A minibinder for the thiamine biosynthesis protein ThiS

Let's begin with a histidine. It sits on a loop of our target, the bacterial thiamine biosynthesis protein ThiS, beside a patch of isoleucines and leucines bordered by charged side chains. Every structure and outcome I describe is a computed prediction, and nothing has been measured in an assay.

Here is the target: METVSVNGNIIEWTEGMTVRDVLNVMKYTFKLLIVDVNGEHVKRDQYDTYKVPKNSEVNVIHLMSGG

And here is the starting binder: DDEDRELLRRMARQMLRIIIRRAIRRVREEALDEDEARKLVERYIRWMKSVMKEIIEEEFEDAEDDDLYIVMERMIESAEKELESVVEEELRKQ

Structure prediction before any mutation:
């Protein structure tokens, strides 16, 4: 089984998997999310097209708003 | 407008705490040398700039507000100095 690490959680990798797919699997629906793949910032308008490499490290950060 | 700048500063400080933690972990766990650590700092600062620019452009109503970009540049400069200092200290422990 090929995998991706998301905030230290191992999930199954599938060919063509995008950052959007990762967020959906993890159920990360917050507005102020910051995503990087192997340290590269992935902008929100790229989520649907950015293909996550197998064995990559995806970090998803929820920035606190409102204080 | 003062609220927007302060919110951006708070987000910048949050990002700095994250990259400090990641940098220390990487230096320690990967036994980075000075050159590798310097490149790591550059990568994290580039990441922070990219994120802050996206925040300004997408979360604030006036993405062309020069004051927000000025805050960004000042926060980035401060963060780079602090990150460099922290990484140098960790290298000395190696």
């Amino acid at each position: 089984m090929e995998t991706v690490s998301v905030n230290g959680n191992i999930i199954e990798w599938t060919e063509g998997m995008t950052v959007r797919d990762v967020l959906n699997v993890m159920k990360y629906t917050f507005k102020l999310l910051i995503v990087d793949v192997n340290g590269e910032h992935v902008k929100r308008d790229q989520y649907d097209t950015y293909k996550v490499p197998k064995n990559s490290e995806v970090n998803v950060i929820h920035l606190m708003s409102g204080g | 407008d003062d609220e927007d700048r302060e919110l951006l500063r708070r987000m910048a400080r949050q990002m700095l705490r994250i990259i400090i933690r990641r940098a220390i972990r990487r230096v320690r766990e990967e036994a980075l040398d000075e050159d590798e650590a310097r490149k790591l700092v550059e990568r994290y600062i580039r990441w922070m700039k990219s994120v802050m620019k996206e925040i300004i452009e997408e979360e604030f109503e006036d993405a062309e507000d020069d004051d927000l970009y000025i805050v960004m540049e000042r926060m980035i400069e401060s963060a780079e100095k602090e990150l460099e200092s922290v990484v140098e200290e960790e290298l000395r422990k190696q």

The binder meets ThiS with two helices. We compare each variant with the template, meaning the best design so far.

Our first variant combines L7M and E59K. Leu7, on helix 1, only grazes the target's Ser65 and Gly66, while Glu59, on helix 2, rests against the target's Leu32 and forms a salt bridge with its Arg44. Predicted affinity is lower, and we keep the starting template. No reliable bound structure emerges. A lysine facing Arg44 would swap attraction for repulsion, though we cannot separate the two replacements.

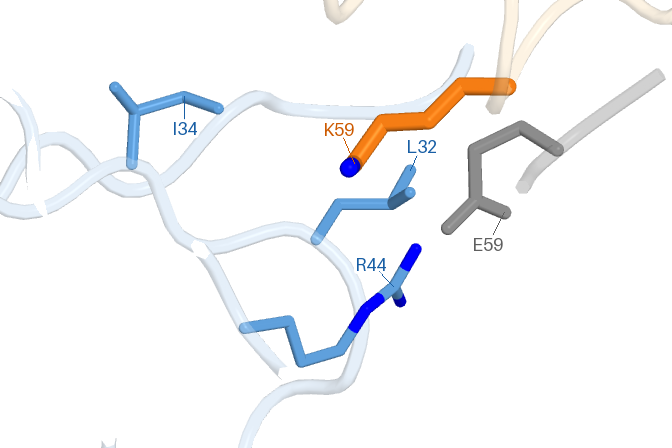
E59K is shown near the target's Leu32, Ile34 and Arg44, with the old side chain gray, the new one orange and target residues blue. Each close-up shows one of several predicted models, with close polar atoms joined by dashes; the discussion ignores those that don't recur across predictions.

Next come S50H and E59L, both on helix 2. Ser50 touches and hydrogen-bonds to the target's histidine, His41, and Glu59 has the partners we just met. This variant underperforms in silico and is set aside. Its placement is uncertain, but leucine cannot keep the salt bridge, and a larger residue at position 50 may crowd His41.

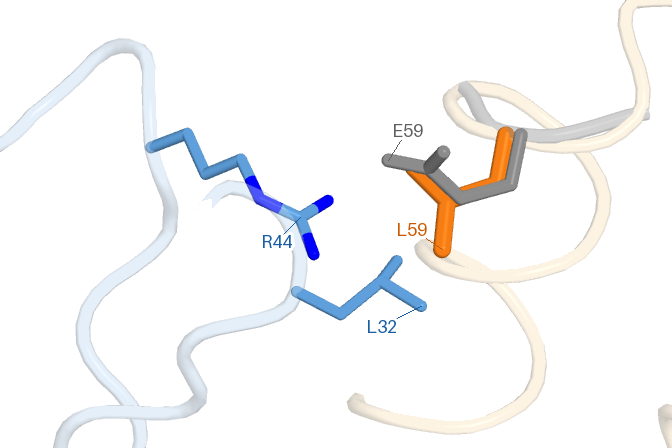
E59L appears with the target's Leu32 and Arg44, the variant superimposed on the template's pose.

Now take R22S with V51R. Arg22, on helix 1, forms a salt bridge with the target's Asp36 and leans on its Asn59. Val51, on helix 2, sits against the target's Ile34 and His41. Predicted affinity decreases, so the template stands. Without a trustworthy pose, I can only suggest two causes: a lost charge pair, and a long, charged side chain pushed against a hydrophobic surface.

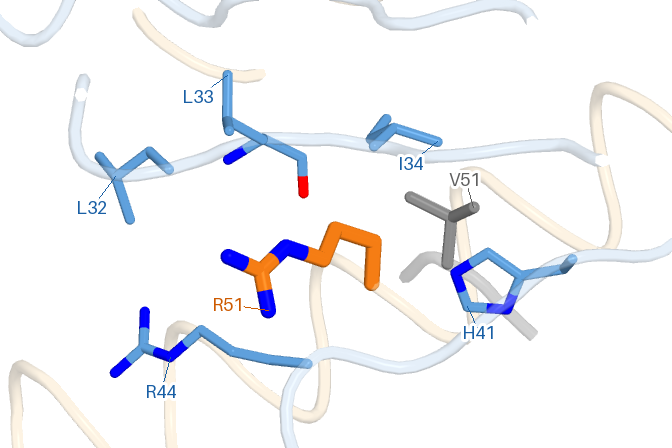
V51R is shown among the target's Leu32, Leu33, Ile34, His41 and Arg44.

What about E58H alone? Glu58, on helix 2, is another salt-bridge partner of the target's Arg44. Predicted affinity is higher, and this becomes the template. Yet His58 makes no lasting contact with ThiS here, so the contacts do not explain the gain. Perhaps the neighboring binder glutamates already satisfy Arg44, and one fewer eases repulsion along the helix.

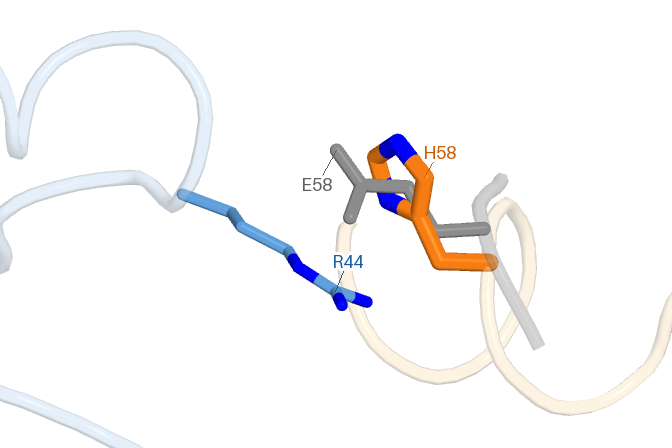
E58H is shown beside the target's Arg44.

Then we have R43K, at a helix 2 position where the arginine has no consistent partner on the target. The modelled interface improves, and we carry the replacement forward. The binder's new Lys43 hydrogen-bonds to the backbone of the target's Asn38 and lies against its Gly39. The charge is unchanged, so lysine's shorter reach and smaller tip may simply fit this loop better.

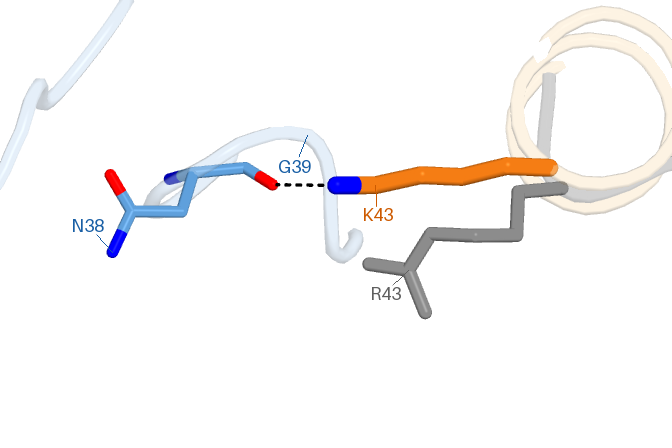
R43K is shown with the target's Asn38 and Gly39.

D33S takes us to a binder loop, where Asp33 does not engage ThiS. Predicted affinity is about the same, and the template keeps its aspartate. Serine finds no partner either, which probably explains why removing this charge matters so little.

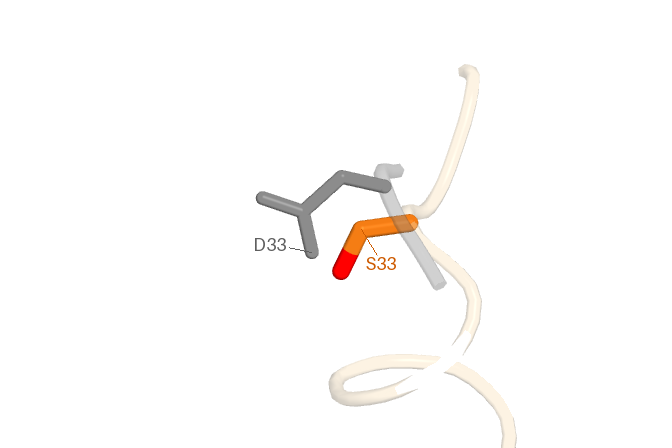
D33S is shown with no target residue near enough to draw.

Consider W47N. Trp47, on helix 2, spreads across the target's Asp36, His41 and Ile61, and also hydrogen-bonds to Asp36. Predicted affinity is far lower, so tryptophan stays. The variant cannot be placed on ThiS with confidence. Asparagine can donate a hydrogen bond, but it presumably cannot stand in for a broad ring that covers several residues at once.

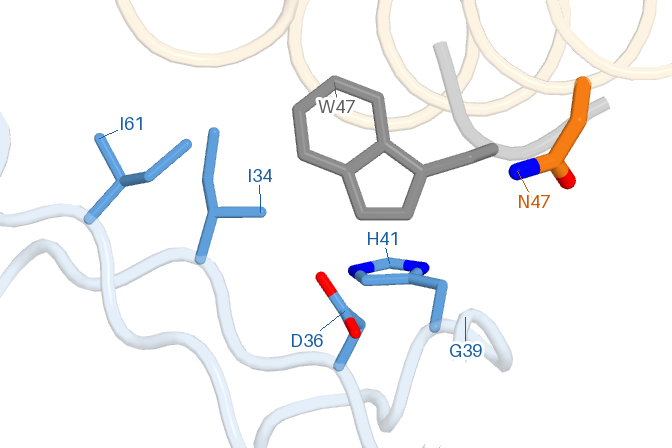
W47N is shown with the target's Ile34, Asp36, Gly39, His41 and Ile61.

Now we pair K43F with E54K. The binder's Lys43 holds the target's loop at Asn38 and Gly39. Glu54, also on helix 2, lies against the target's His41, Lys43 and Arg44, with hydrogen bonds to His41 and the Arg44 backbone. The pair is expected to hurt badly and is dropped. There is no dependable pose to inspect. Phenylalanine cannot make the side-chain hydrogen bond, and Lys54 would face two positive target residues, so either could contribute.

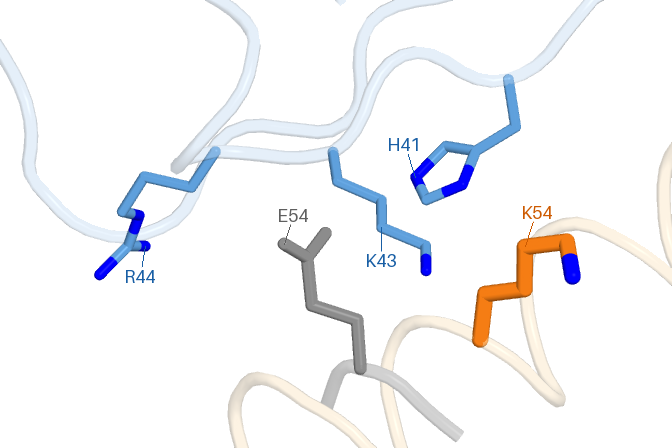
E54K is shown with the target's His41, Lys43 and Arg44.

Back on helix 1, we try R10N. Arg10 touches the target's Gly67 in the starting design but has no stable contact in the current template. Predicted affinity is essentially unchanged, and we retain arginine. Asn10 is equally unengaged, and although the binder's Met11 now meets the target's Leu32, that brings no evident benefit.

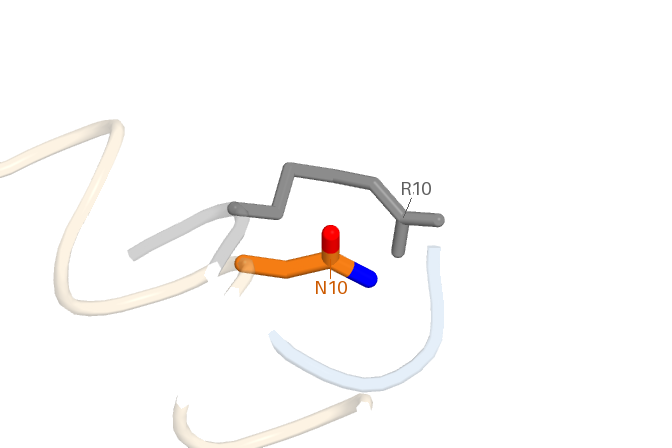
R10N is shown without target residues, none being close enough.

The next variant makes one replacement in each helix, M15L and V51A. Met15 just brushes the target's Leu63, and Val51 sits on its Ile34 and His41. Together they outperform the template in silico, and both are adopted. Leu15 now settles against Leu63, and Ala51 keeps the contact with Ile34. Nearby, the binder's Ile55 reaches Ile34 and Leu63, and its His58 meets the target's Arg44. A smaller residue at position 51 may let helix 2 sit closer while leucine fills out the hydrophobic patch, but neither can take the credit alone.

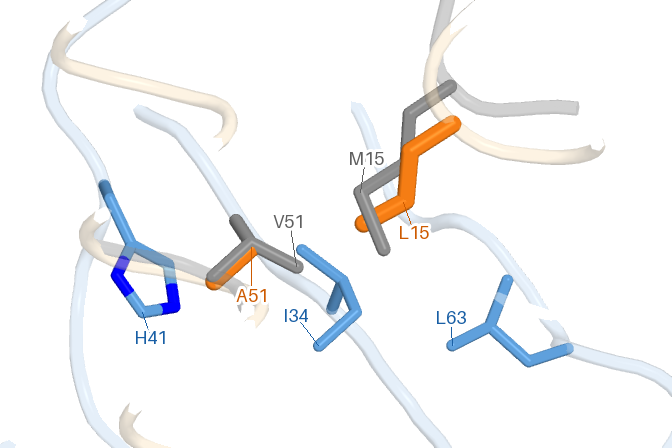
V51A and M15L are shown with the target's Ile34, His41 and Leu63.

With R22M, we return to the binder arginine that pairs with the target's Asp36 and touches its Asn59. Predicted affinity decreases sharply, and the template is unchanged. Met22 makes no persistent contact. Methionine is long and flexible but neutral, which suggests that length without charge is not enough here.

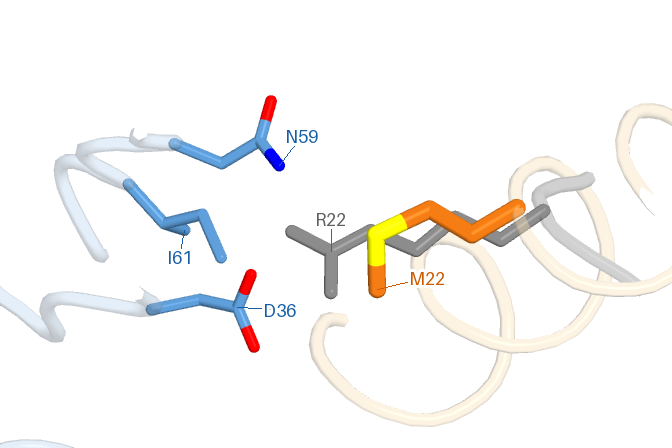
R22M is shown with the target's Asp36, Asn59 and Ile61.

Now look at Q14R with E54A. Gln14, on helix 1, lies against the target's Leu63 and hydrogen-bonds to the backbone of its Met64. Glu54 has its network with the target's His41, Lys43 and Arg44, here including a salt bridge to Arg44. The modelled interface deteriorates severely, and neither replacement is kept. Arg14 bonds to the backbone of the target's His62 instead, while Ala54 scarcely reaches His41. Losing the acidic group is a plausible cause, though the change at position 14 may share the blame.

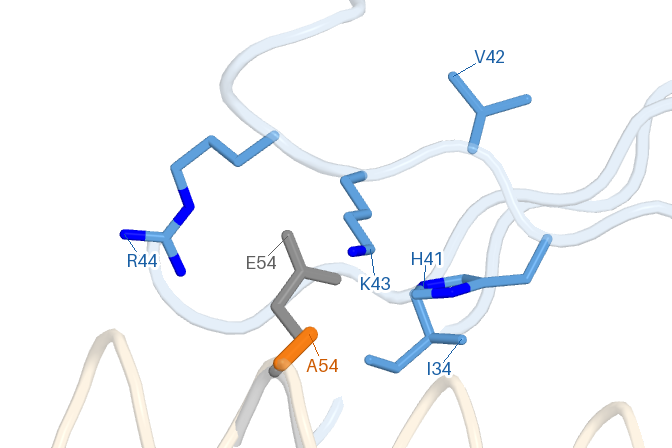
E54A is shown with the target's Ile34, His41, Val42, Lys43 and Arg44.

Here is R22S on its own, changing the binder's partner for Asp36 and Asn59 on ThiS. It underperforms in silico by a wide margin and is discarded. Ser22 has no regular contact, and the effect spreads: the binder's Lys43 lets go of the target's Asn38 and Gly39, and Trp47 loses its hydrogen bond to Asp36. The salt bridge may therefore help hold neighboring contacts in place.

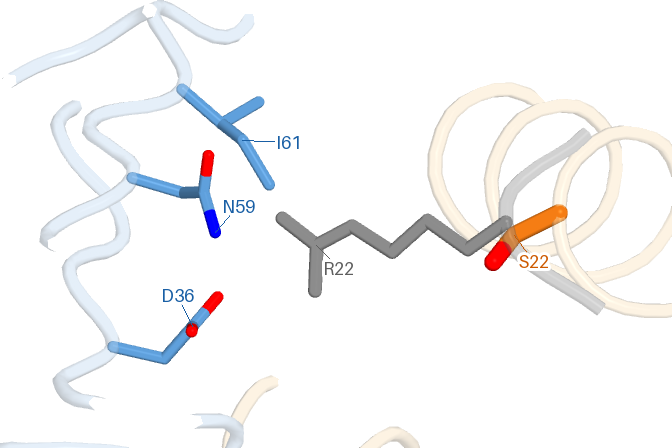
R22S is shown near the target's Asp36, Asn59 and Ile61.

R22H puts a ring in place of that same arginine, opposite the target's Asp36 and Asn59. Predicted affinity is much lower, so Arg22 remains. His22 only skims Asn59, and the bond from the binder's Trp47 to Asp36 disappears again. Histidine is shorter and mostly neutral. Taken with methionine and serine, it points to a need for a positive charge that can reach Asp36.

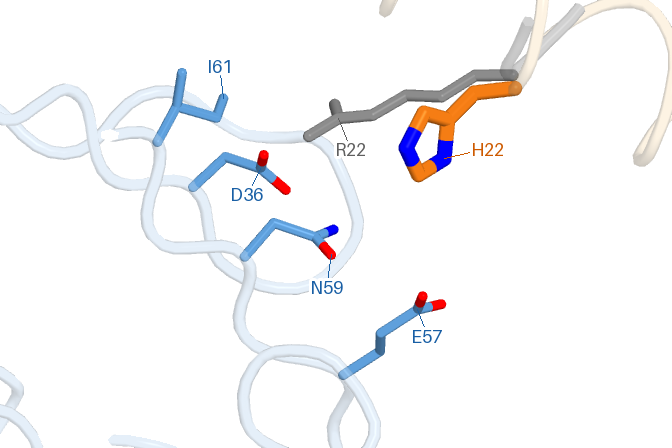
R22H is shown with the target's Asp36, Glu57, Asn59 and Ile61.

Turn to S50E, where the binder's serine touches and hydrogen-bonds to the target's His41. This replacement is expected to hurt considerably, and we leave it behind. Glu50 still contacts His41, but the hydrogen bond is gone. Glutamate probably overshoots a partner that the short hydroxyl meets neatly.

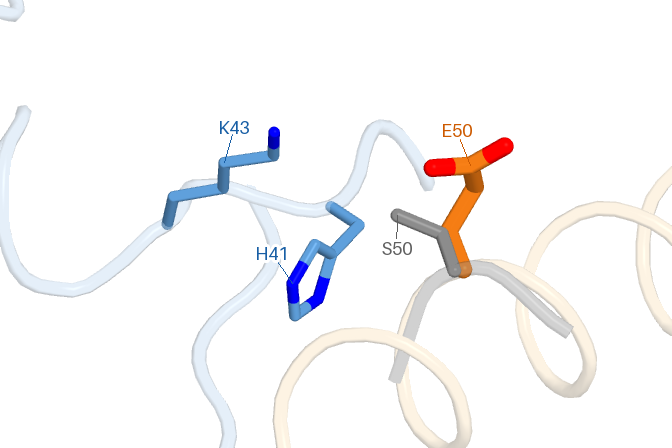
S50E is shown with the target's His41 and Lys43.

And E54D? Glu54 contacts the target's His41, Lys43 and Arg44, hydrogen-bonds to His41 and the Arg44 backbone, and pairs with Arg44's charge. Predicted affinity increases, and the replacement joins the template. Asp54 keeps the salt bridge, the backbone bond and the packing against His41 and Lys43, but gives up the His41 hydrogen bond and the packing against Arg44. The binder's Met11, Gln14 and Ala51 gain contacts with the target's Leu63, Met64 and His41, respectively. Meanwhile, its Arg22 leaves Asn59, and its Lys43 loses the bond to Asn38. My reading is that a shorter acid preserves the charge pairing while letting the helices seat more snugly.

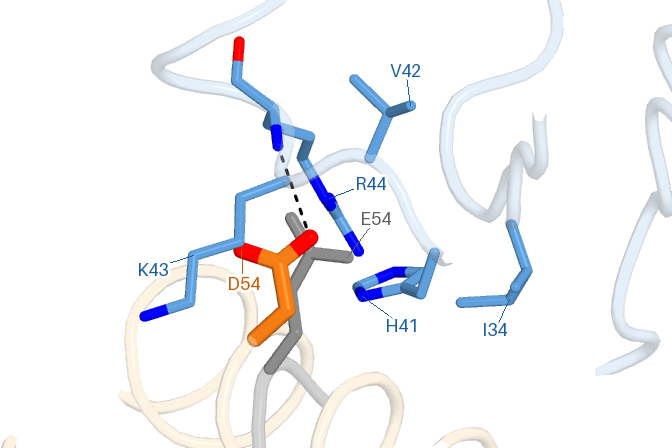
E54D is shown with the target's Ile34, His41, Val42, Lys43 and Arg44.

That gives us the best design overall, carrying M15L, R43K, V51A, E54D and E58H, with a confidently modelled interface and far higher predicted affinity than the start.

Here is its sequence: DDEDRELLRRMARQLLRIIIRRAIRRVREEALDEDEARKLVEKYIRWMKSAMKDIIEHEFEDAEDDDLYIVMERMIESAEKELESVVEEELRKQ

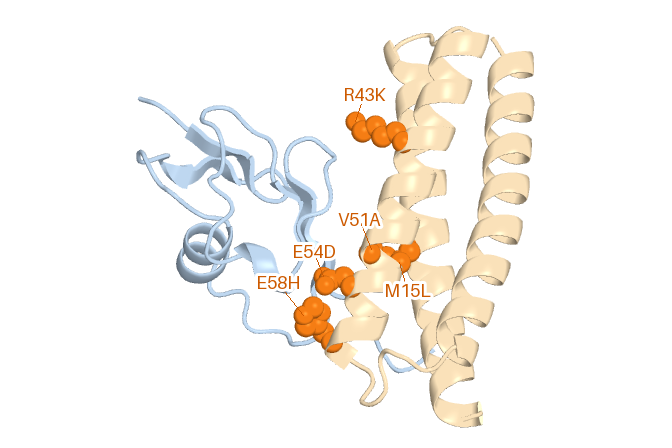
The whole final complex is shown with ThiS pale blue, the binder pale orange and the side chains that differ from the start as orange spheres.

So what does ThiS want from a binder? The predictions favor a hydrophobic center, with the binder's Met11, Leu15, Ile18 and Ile55 covering the target's Leu32, Ile34, Ile61 and Leu63. They favor a broad tryptophan at position 47 and, facing the target's His41, a small hydrogen-bonding serine at 50. Alanine suits position 51, at least alongside Leu15.

Around that center, they favor matched polar groups: arginine at 22 for the target's Asp36, and a short acid at 54 and glutamate at 59 for its Arg44. Histidine is preferred to another acid at 58, where it ends up touching Arg44 and hydrogen-bonding to the target's Asp45. The binder's Gln14 bonds to the target's backbone at Met64, and its Lys43 rests on Gly39. The predictions argue against neutralizing position 22, shrinking 47 or lengthening 50. Less certainly, since these come from paired replacements, they also argue against removing the acids at 54 and 59 or putting a bulky charge at 51.